# Nanobody design against a Eubacteriales 4'-phosphopantetheinyl transferase domain

The target was a 4'-phosphopantetheinyl transferase domain-containing protein from Eubacteriales, possibly represented here by a single domain.

Target sequence: MKVLLVTSSLSNRSSHTLLRQGAGVYLGKDPVTEPLAFGQWGKPYFPAFPQLHFSITHSGDTWMCAFGDAPLGLDYQVSRSCRKEALSRRFFHPLEQEYLKTHPDAFFPLWSAKESYIKYTGRGLSQGLPTFSLVDEKGAFPCFSGLHLSLLPAPLGHGLCLCTPQAVSQLAYFTLPGADGGKD

The site spanned the helix from Gly24 to Leu27, the following loop, and strands bearing Leu4, Ala172 and Phe174. Charged residues around it included Lys2, Asp30, Asp69 and Asp184. The binder was a 123-residue nanobody, numbered sequentially rather than by an antibody scheme.

Starting binder: QVQLVESGGGLVQAGGSLRLSCAASGFINRINRMGWYRQAPGKEREFVAAIGWFGDYTYYADSVKGRFTISRDNAKNTVYLQMNSLKPEDTAVYYCAVRVVGGGDSRGRGVYWGQGTQVTVSS

This is the structural model for those sequences.
């Protein structure tokens, strides 16, 4: 499938303002003004454009959205100080916990991959993150049957992952300008 | 900035065909949309066609649907307008337009126009 990854800084703008601009780029329109609706678990969509699928992620001032013609999930995890061992016991499968003992730089990449899957489903996880593993018994990562998990370029220790139902045939990047209208 | 170079205009008999091209140069990462507009003498500029990023979404004015086809080549940053079954009422100056993404209201701001190319359809 074809995917457009739109990036920007929030810079005191709303996430939905940037979403509407990025959707316009993808569709070849002005910024989308039609109403948003929300799925049962809060995933936004445009009823006026039923083939338009997107997934929003942001961390700090960094905003990103992936657009495509099939369901997808995107998650960005900025590397940060946290209680990694406690978080691993709560949110990671036992196989993933073992993997992280020898691959500590995979903590946020793995988190972003698991969250990208949840966002792809648009239903939330009733069973929680520990109930499935992206690591197999051989320690291969990412590994998840029937889906395409793409680890996208990110700073060391950060995680950026895209979950799609089909292989990504084209990945295009588009930068929305910052609030100053052209500082790039 | 974005610079637009248009080509392909001219004089054609009714029922004929022309292909317009518009090559965008400069900062392509800021181009929000690419499209065609036209202005007949004494009339306001009107929308003709627009195309989405991957080319899967196309939009046409009702007056040109089924006769005109918009396409793009992202490797060349070029948009095309194939005009078939031309009519005398298609006579106008045709403008390539790109919108560059900016903050706030982008209508009337951050739009770049080509210089236009004359299309004349004789009866």
């Amino acid at each position: 499938m074809k995917v457009l990854l739109v990036t920007s800084s929030l810079s005191n703008r709303s996430s939905h303002t940037l979403l509407r601009q990025g959707a316009g780029v993808y569709l070849g329109k002005d910024p989308v003004t039609e109403p948003l609706a929300f799925g049962q678990w809060g995933k936004p969509y445009f009823p006026a454009f039923p083939q338009l699928h997107f997934s929003i992620t942001h961390s700090g001032d960094t905003w990103m959205c992936a657009f495509g013609d099939a369901p997808l999930g995107l998650d960005y995890q900025v590397s940060r100080s946290c209680r990694k061992e406690a978080l691993s016991r709560r949110f990671f499968h036992p196989l993933e916990q073992e993997y992280l003992k020898t691959h500590p730089d995979a903590f946020f990449p793995l988190w972003s991959a698991k969250e990208s899957y949840i966002k792809y489903t648009g239903r939330g996880l009733s069973q929680g993150l520990p109930t499935f593993s992206l690591v197999d018994e051989k320690g291969a990562f990412p590994c998840f049957s029937g889906l395409h998990l793409s680890l996208l370029p990110a700073p060391l220790g950060h995680g950026l992952c895209l979950c799609t139902p089909q292989a990504v045939s084209q990945l295009a990047y588009f930068t929305l300008p910052g609030a100053d209208g052209g500082k790039d | 900035q974005v610079q637009l170079v248009e080509s392909g205009g001219g004089l054609v008999q009714a029922g004929g065909s022309l292909r317009l091209s518009c090559a965008a140069s400069g900062f392509i990462n800021r181009i929000n949309r690419m499209g065609w507009y036209r202005q007949a003498p004494g009339k306001e500029r009107e929308f003709v066609a627009a195309i989405g990023w991957f080319g899967d979404y196309t939009y046409y004015a009702d007056s040109v649907k089924g006769r005109f086809t918009i396409s793009r080549d992202n490797a060349k940053n070029t948009v095309y307008l194939q005009m078939n079954s031309l009519k005398p009422e298609d006579t106008a100056v045709y403008y390539c337009a790109v919108r560059v993404v900016g903050g706030g209201d982008s209508r009337g701001r951050g739009v770049y126009w080509g210089q236009g190319t004359q299309v004349t359809v004789s009866s």

All structures and binding effects described here were computed, not measured. Each mutant was made from the running best and compared with it.

## 1. Arg30 and Gly102

Changing arginine 30 to isoleucine in CDR1 and glycine 102 to asparagine in CDR3 was predicted to be harmless, with no gain. The binder traded Arg30's salt bridge to target Asp184 for nonpolar packing of Ile30 on target Pro177. Asn102 found no stable partner, and binder Val101 left target Phe174. The starting design remained the running best.

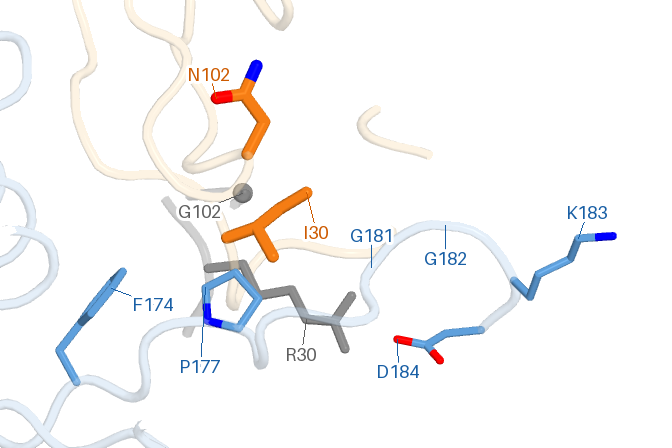
Arginine 30 to isoleucine and glycine 102 to asparagine near target Phe174, Pro177 and Asp184, with old side chains gray, new ones orange and target residues blue. The close-ups each come from a single predicted structure, whose polar contacts are dashed; the description keeps to bonds found in a majority of the models.

## 2. Asn29, Ile31 and Asn32

Three CDR1 mutations, asparagine 29 to leucine, isoleucine 31 to tryptophan and asparagine 32 to valine, were together predicted to be harmful. Binder Asn29 and Ile31 had grazed target Phe174, while Asn32 had rested on target Val25. The mutant could not be placed reliably, leaving the cause unresolved, and was dropped.

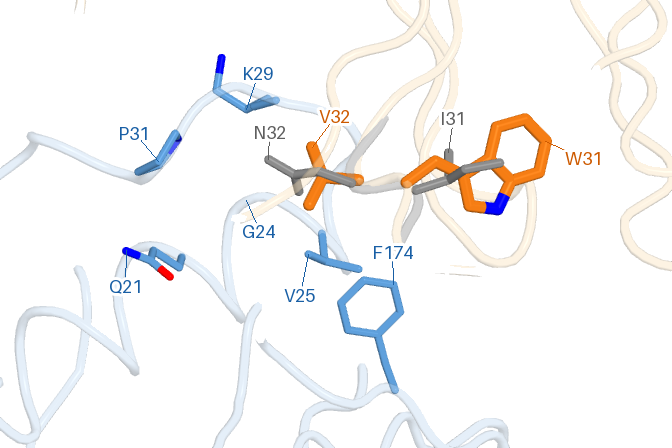
Asparagine 32 to valine and isoleucine 31 to tryptophan, with target Val25, Lys29 and Phe174.

## 3. Asn32, Gly103 and Asp105

Asparagine 32 to phenylalanine in CDR1, with glycine 103 to serine and aspartate 105 to serine in CDR3, was predicted to be helpful. Where asparagine had packed only on target Val25, the broad ring also covered Gly28 and Lys29. Binder Ser103 gave a previously unengaged position contact with target Gly182 and a hydrogen bond to the Asp184 backbone; position 105 stayed free.

Elsewhere, binder Arg33 gained a hydrogen bond to the target Gly28 backbone, while binder Asp56 and Tyr57 lost polar links to target Lys2 and Asp69. No single mutation could be credited, and all three entered the running best.

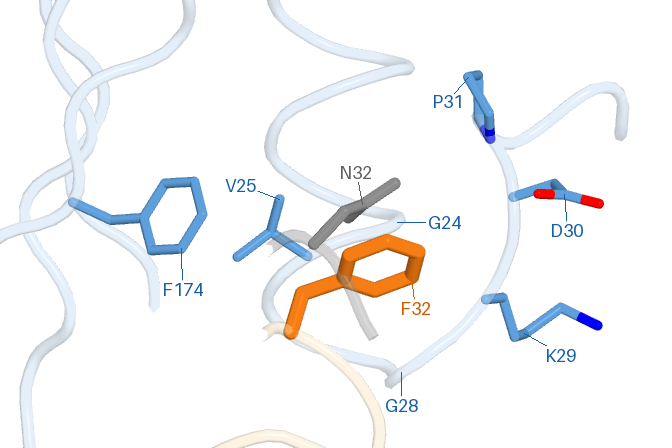
Asparagine 32 to phenylalanine beside target Val25, Gly28 and Lys29.

## 4. Gly104 and Gly110

A mutant with glycine 104 to serine and glycine 110 to serine, both in CDR3, was also predicted to be helpful. Neither serine held a target contact, although binder Arg109 settled against target Pro31. Serine permits fewer backbone conformations than glycine, so the loop may have become better ordered. Both mutations were kept.

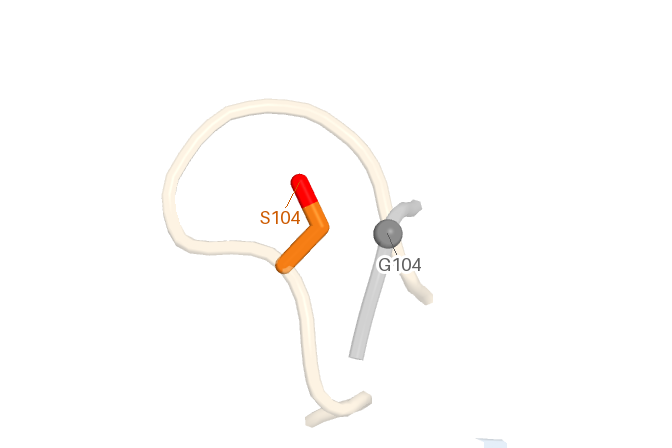
Glycine 104 to serine, with no target residue near enough to draw.

## 5. Ile51 and Ser105

Isoleucine 51 to serine in CDR2 and serine 105 to histidine in CDR3 were predicted to be harmless but no improvement. Position 51 was out of contact before and after, and position 105 lost only a glancing touch on target Arg13. Binder Arg30's salt bridge to target Asp184 disappeared at no evident cost. The running best stood.

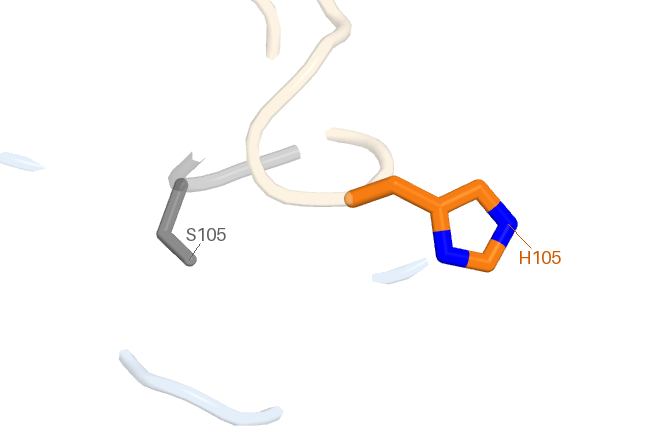
Serine 105 to histidine, with the old binder laid onto the new pose and no target residue within drawing range.

## 6. Phe32 and Trp53

Combining phenylalanine 32 to glutamate in CDR1 with tryptophan 53 to leucine in CDR2 was predicted to be very harmful. Binder Phe32 had covered target Val25, Gly28 and Lys29. Trp53 had lain against target Leu4, Tyr26, Ala172 and Phe174, with a backbone hydrogen bond to Tyr26. No dependable binding arrangement remained, plausibly because a charge and a smaller side chain could not replace two rings on this largely nonpolar surface. The pair was discarded.

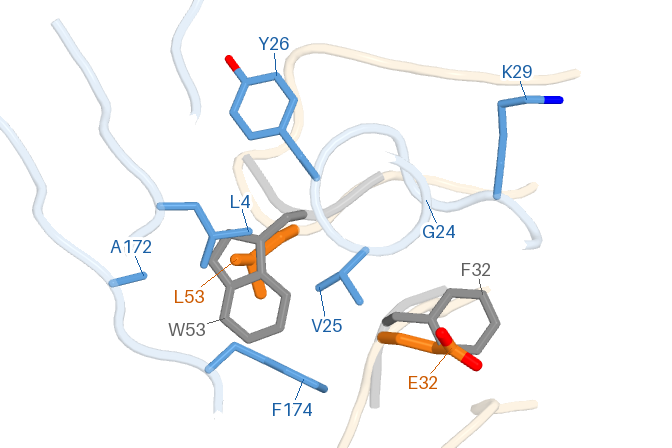
Tryptophan 53 to leucine and phenylalanine 32 to glutamate, with target Leu4, Val25, Tyr26 and Phe174.

## 7. Ser105

On its own, serine 105 to aspartate was predicted to be very harmful. This return to the original CDR3 residue made no lasting contact, and the serine had only brushed target Arg13. Yet binder Trp53 lost its packing and backbone hydrogen bond with target Tyr26, and binder Arg30 lost its salt bridge. Since histidine had been tolerated, the negative charge may have disturbed the loop indirectly. Serine was retained.

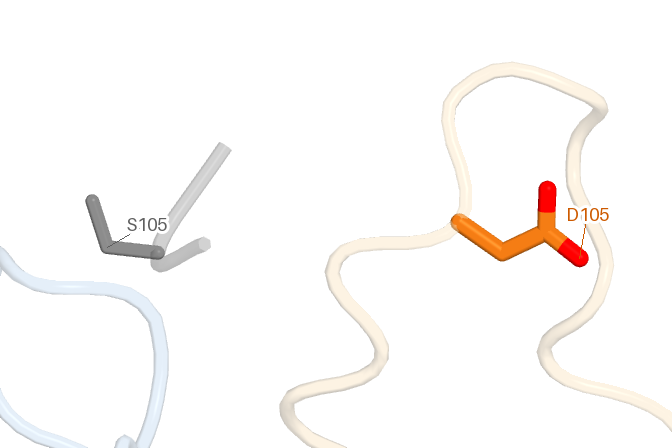
Serine 105 to aspartate, with the old binder laid onto the new pose and no target residue close enough to show.

## 8. Arg30 and Arg109

The mutant carrying arginine 30 to serine in CDR1 and arginine 109 to threonine in CDR3 was predicted to be harmful. The shorter side chains gave up the salt bridge to target Asp184 and the packing on target Pro31, respectively. Binder Trp53 also withdrew from target Leu4 and Tyr26, although binder Tyr57 regained its hydrogen bond to target Asp69. The salt bridge alone was an unlikely explanation, having been lost harmlessly before. Neither mutation was kept.

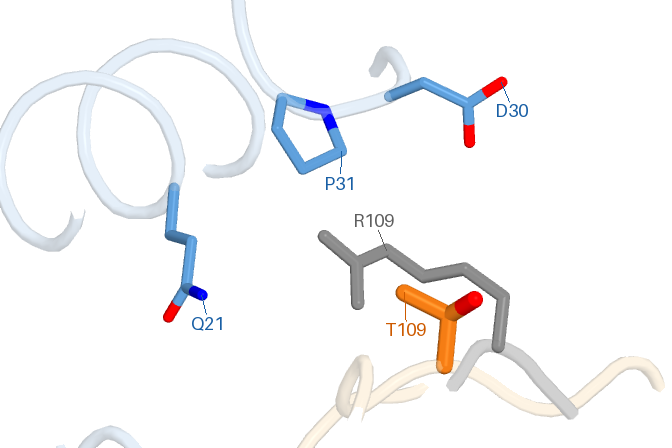
Arginine 109 to threonine near target Gln21, Asp30 and Pro31.

## 9. Gly52

The single CDR2 mutation glycine 52 to serine was predicted to be helpful. Both residues only skimmed target Tyr26, Leu27 and Gly28. Binder Trp53 actually lost its packing on target Leu4 and its backbone bond to Tyr26, and binder Arg30 lost its salt bridge, so contacts did not explain the gain. A small side chain may have steadied the loop without crowding the helix. This became the running best.

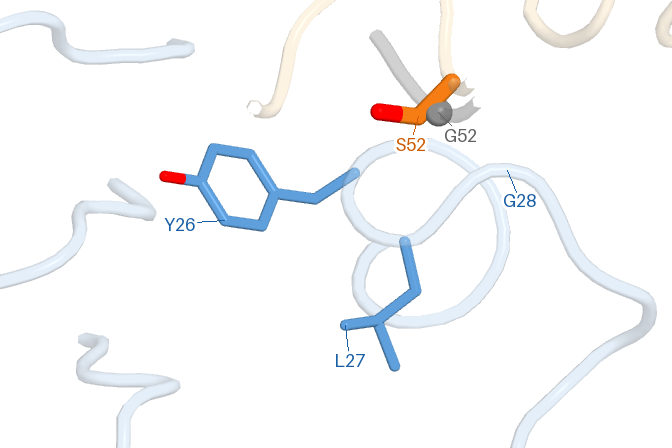
Glycine 52 to serine facing target Tyr26, Leu27 and Gly28.

## 10. Val101 and Ser103

In CDR3, valine 101 to glycine with serine 103 to aspartate was predicted to be very harmful. Binder Val101 had nestled against target Phe174, Leu176 and Pro177, whereas glycine scarcely reached Pro177. Asp103 lost the serine's contact with target Gly182, and the binder shifted. Lost hydrophobic packing, a new charge near target Asp184, or both could have been responsible. The mutant was set aside.

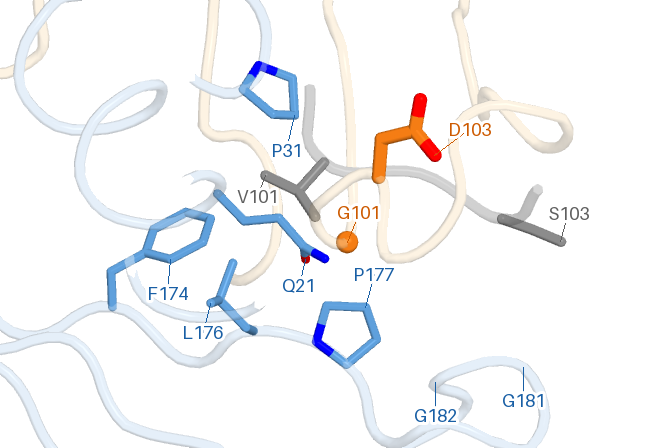
Valine 101 to glycine and serine 103 to aspartate, with target Phe174, Leu176, Pro177 and Gly182.

## 11. Ser52

Serine 52 to glutamine, alone, was predicted to be very harmful. The binder's serine had sat lightly against target Tyr26 to Gly28, and with glutamine no credible complex emerged. The likely reading was that this CDR2 position had room for a small side chain but not a long one. Serine stayed.

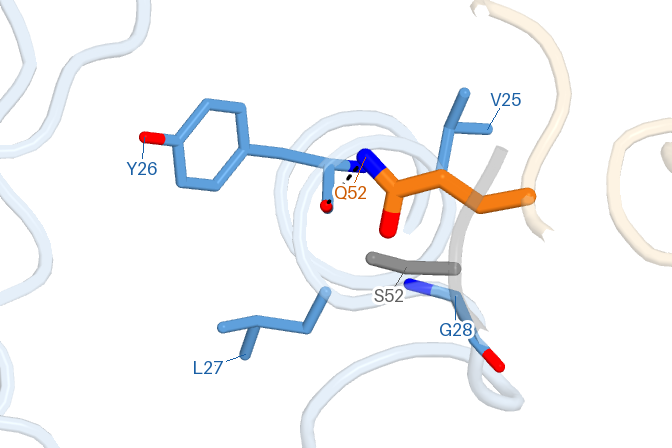
Serine 52 to glutamine beside target Val25, Tyr26, Leu27 and Gly28.

## 12. Tyr59 and Ser103

Tyrosine 59 to phenylalanine in CDR2 and serine 103 to proline in CDR3 were jointly predicted to be harmless, though not helpful. Removing the tyrosine hydroxyl ended a hydrogen bond to the target Leu27 backbone, but the ring still lay on target Lys29. Pro103 left target Gly182. Binder Arg109 gained a hydrogen bond to the target Lys29 backbone and packing on Pro31, perhaps compensating. The running best was unchanged.

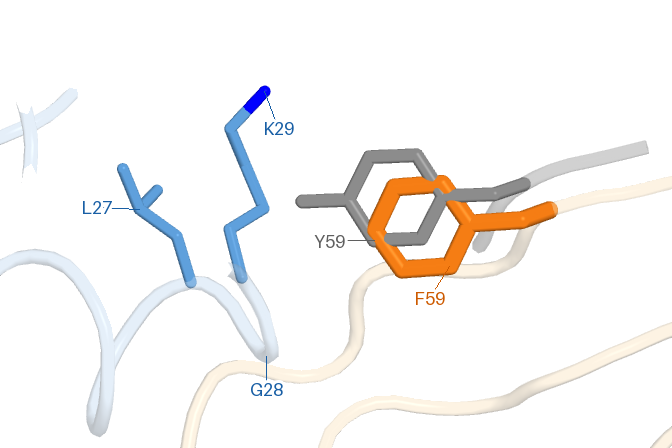
Tyrosine 59 to phenylalanine next to target Leu27, Gly28 and Lys29.

## 13. Phe54, Gly55 and Gly102

Phenylalanine 54 to leucine and glycine 55 to asparagine in CDR2, plus glycine 102 to aspartate in CDR3, were predicted to be harmful. Binder Phe54 had spanned target Leu4, Val25, Ala172 and Phe174; leucine reached only Leu4. Asn55, like the glycine, hydrogen-bonded to the target Tyr26 backbone, and Asp102 stayed unengaged. Binder Asp56 lost its salt bridge to target Lys2. Reduced nonpolar coverage was a plausible but unisolated cause, and the mutant was dropped.

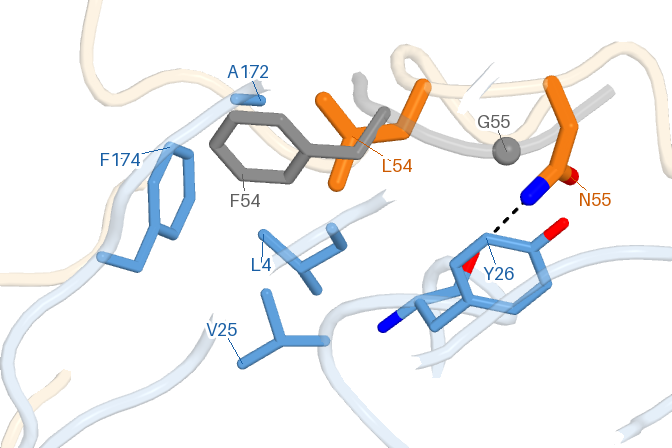
Phenylalanine 54 to leucine and glycine 55 to asparagine, with target Leu4, Val25, Tyr26 and Phe174.

## 14. Ser52 and Phe54

Two CDR2 mutations, serine 52 to isoleucine and phenylalanine 54 to serine, were predicted to be very harmful. They put a branched side chain close to the target helix and removed the ring from the hydrophobic patch around target Leu4 and Phe174. The binder's placement became uncertain. Either crowding or lost packing would fit the earlier results, and neither mutation was carried forward.

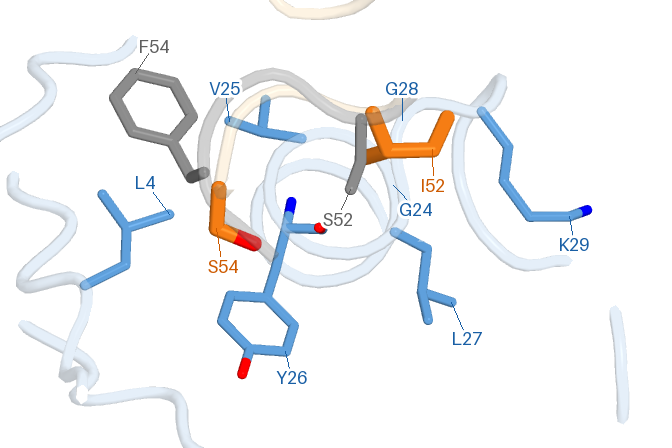
Phenylalanine 54 to serine and serine 52 to isoleucine, laid onto the earlier design's pose near target Leu4 and Gly24 to Lys29.

## 15. Asn29 and Arg109

Asparagine 29 to serine in CDR1, paired with arginine 109 to serine in CDR3, was predicted to be helpful. Binder Ser29 brushed target Tyr173 as well as Phe174, which the asparagine had already grazed. Arg109 had no persistent contact in the running best, and neither did its replacement. These small differences did not account for the gain. Both serines joined the running best.

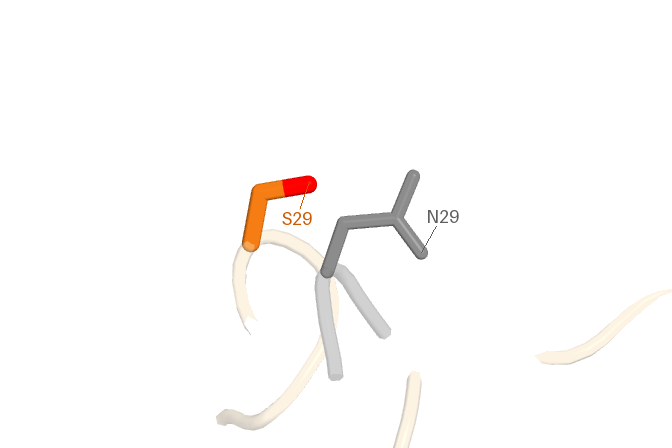
Asparagine 29 to serine, with no target residue near enough to appear.

## 16. Tyr57 and Val101

Together, tyrosine 57 to threonine in CDR2 and valine 101 to glycine in CDR3 were predicted to be very harmful. Binder Tyr57 had packed on target Tyr26, Leu27, Gln51 and Asp69 and hydrogen-bonded to Asp69. Val101 had contacted target Val25, Phe174 and Leu176. Shrinking both probably removed too much packing, and no trustworthy pose was found. The running best stood.

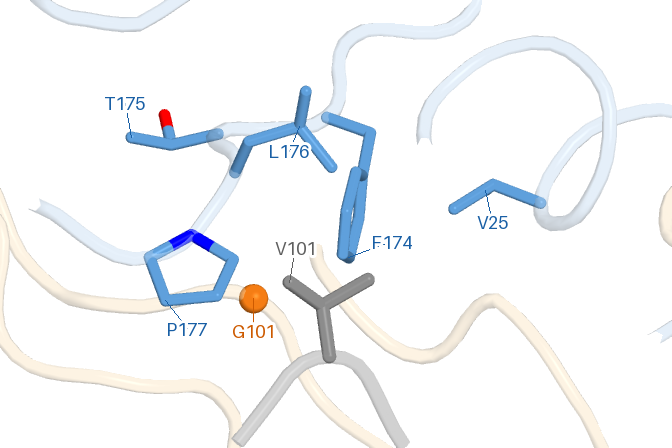
Valine 101 to glycine beside target Val25, Phe174, Leu176 and Pro177.

## 17. Ser52, Tyr57 and Ser104

Serine 52 to glycine and tyrosine 57 to lysine in CDR2, with serine 104 to glycine in CDR3, were predicted to be very harmful. Binder Lys57 formed a salt bridge with target Asp69 but packed only on Leu27. Both glycines made marginal contacts. The binder shifted, taking its Phe32 and Trp53 off target Phe174. The salt bridge apparently could not offset losing the ring and two previously adopted serines, so the mutant was discarded.

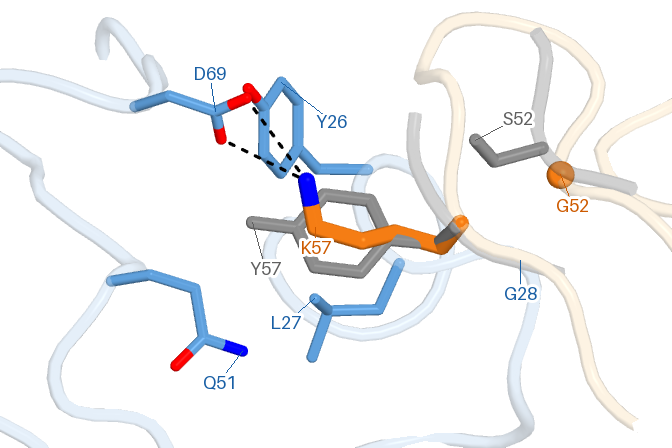
Tyrosine 57 to lysine and serine 52 to glycine, with target Tyr26, Leu27, Gln51 and Asp69.

## 18. Arg30 and Ser104

Arginine 30 to lysine in CDR1 and serine 104 to threonine in CDR3 were predicted to be harmless, without benefit. Binder Lys30 packed on target Phe174, which arginine had only grazed. Position 104 swapped a faint contact with target Asp184 for faint ones with Pro177 and Asp180. These conservative mutations were not adopted.

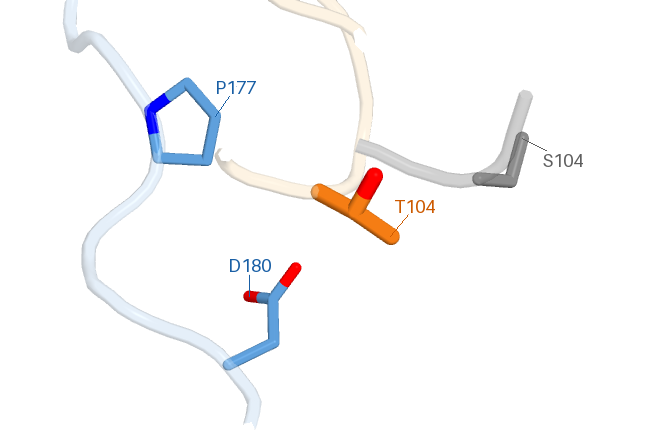
Serine 104 to threonine near target Pro177 and Asp180, with the old binder laid onto the new pose.

## What the predictions favored

The overall best was mutant 15, predicted to be far better than the start, with a confidently modelled interface. It carried Phe32 and new serines at positions 29, 52, 103, 104, 105, 109 and 110.

Final binder: QVQLVESGGGLVQAGGSLRLSCAASGFISRIFRMGWYRQAPGKEREFVAAISWFGDYTYYADSVKGRFTISRDNAKNTVYLQMNSLKPEDTAVYYCAVRVVGSSSSRGSSVYWGQGTQVTVSS

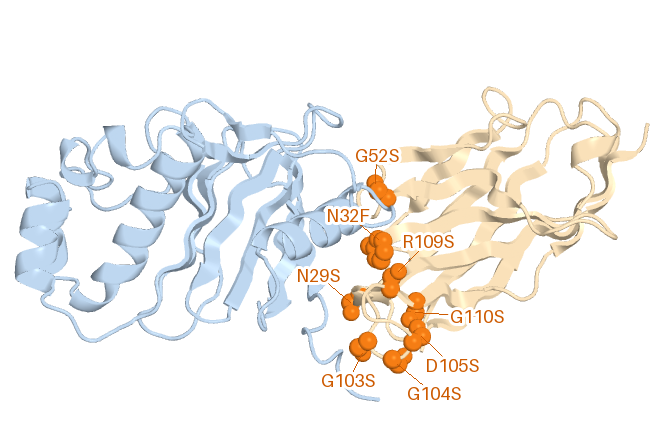
The final complex, with the target pale blue, the binder pale orange and side chains that differ from the start as orange spheres.

The predictions favored aromatic and hydrophobic coverage of the target's helix and strands. Binder Phe32, Trp53 and Val101 converged on target Phe174, Phe54 covered target Lys2 to Leu4, Tyr26 and Ala172, and Tyr57 lay over target Tyr26 and Leu27. Every mutant that replaced one of these fared worse, though always alongside other mutations.

Around that core, binder Asp56 and Arg99 formed salt bridges with target Lys2 and Asp30. Binder Arg33 and Tyr59 hydrogen-bonded to the target backbone at Gly28 and Leu27, although the Tyr59 hydroxyl appeared dispensable, as did Arg30's original salt bridge.

The models preferred a small serine at binder position 52 and did well with serines in CDR3 away from the core. They argued against bulk at 52, aspartate at 105, and trading the core's rings or Val101 for smaller or charged side chains.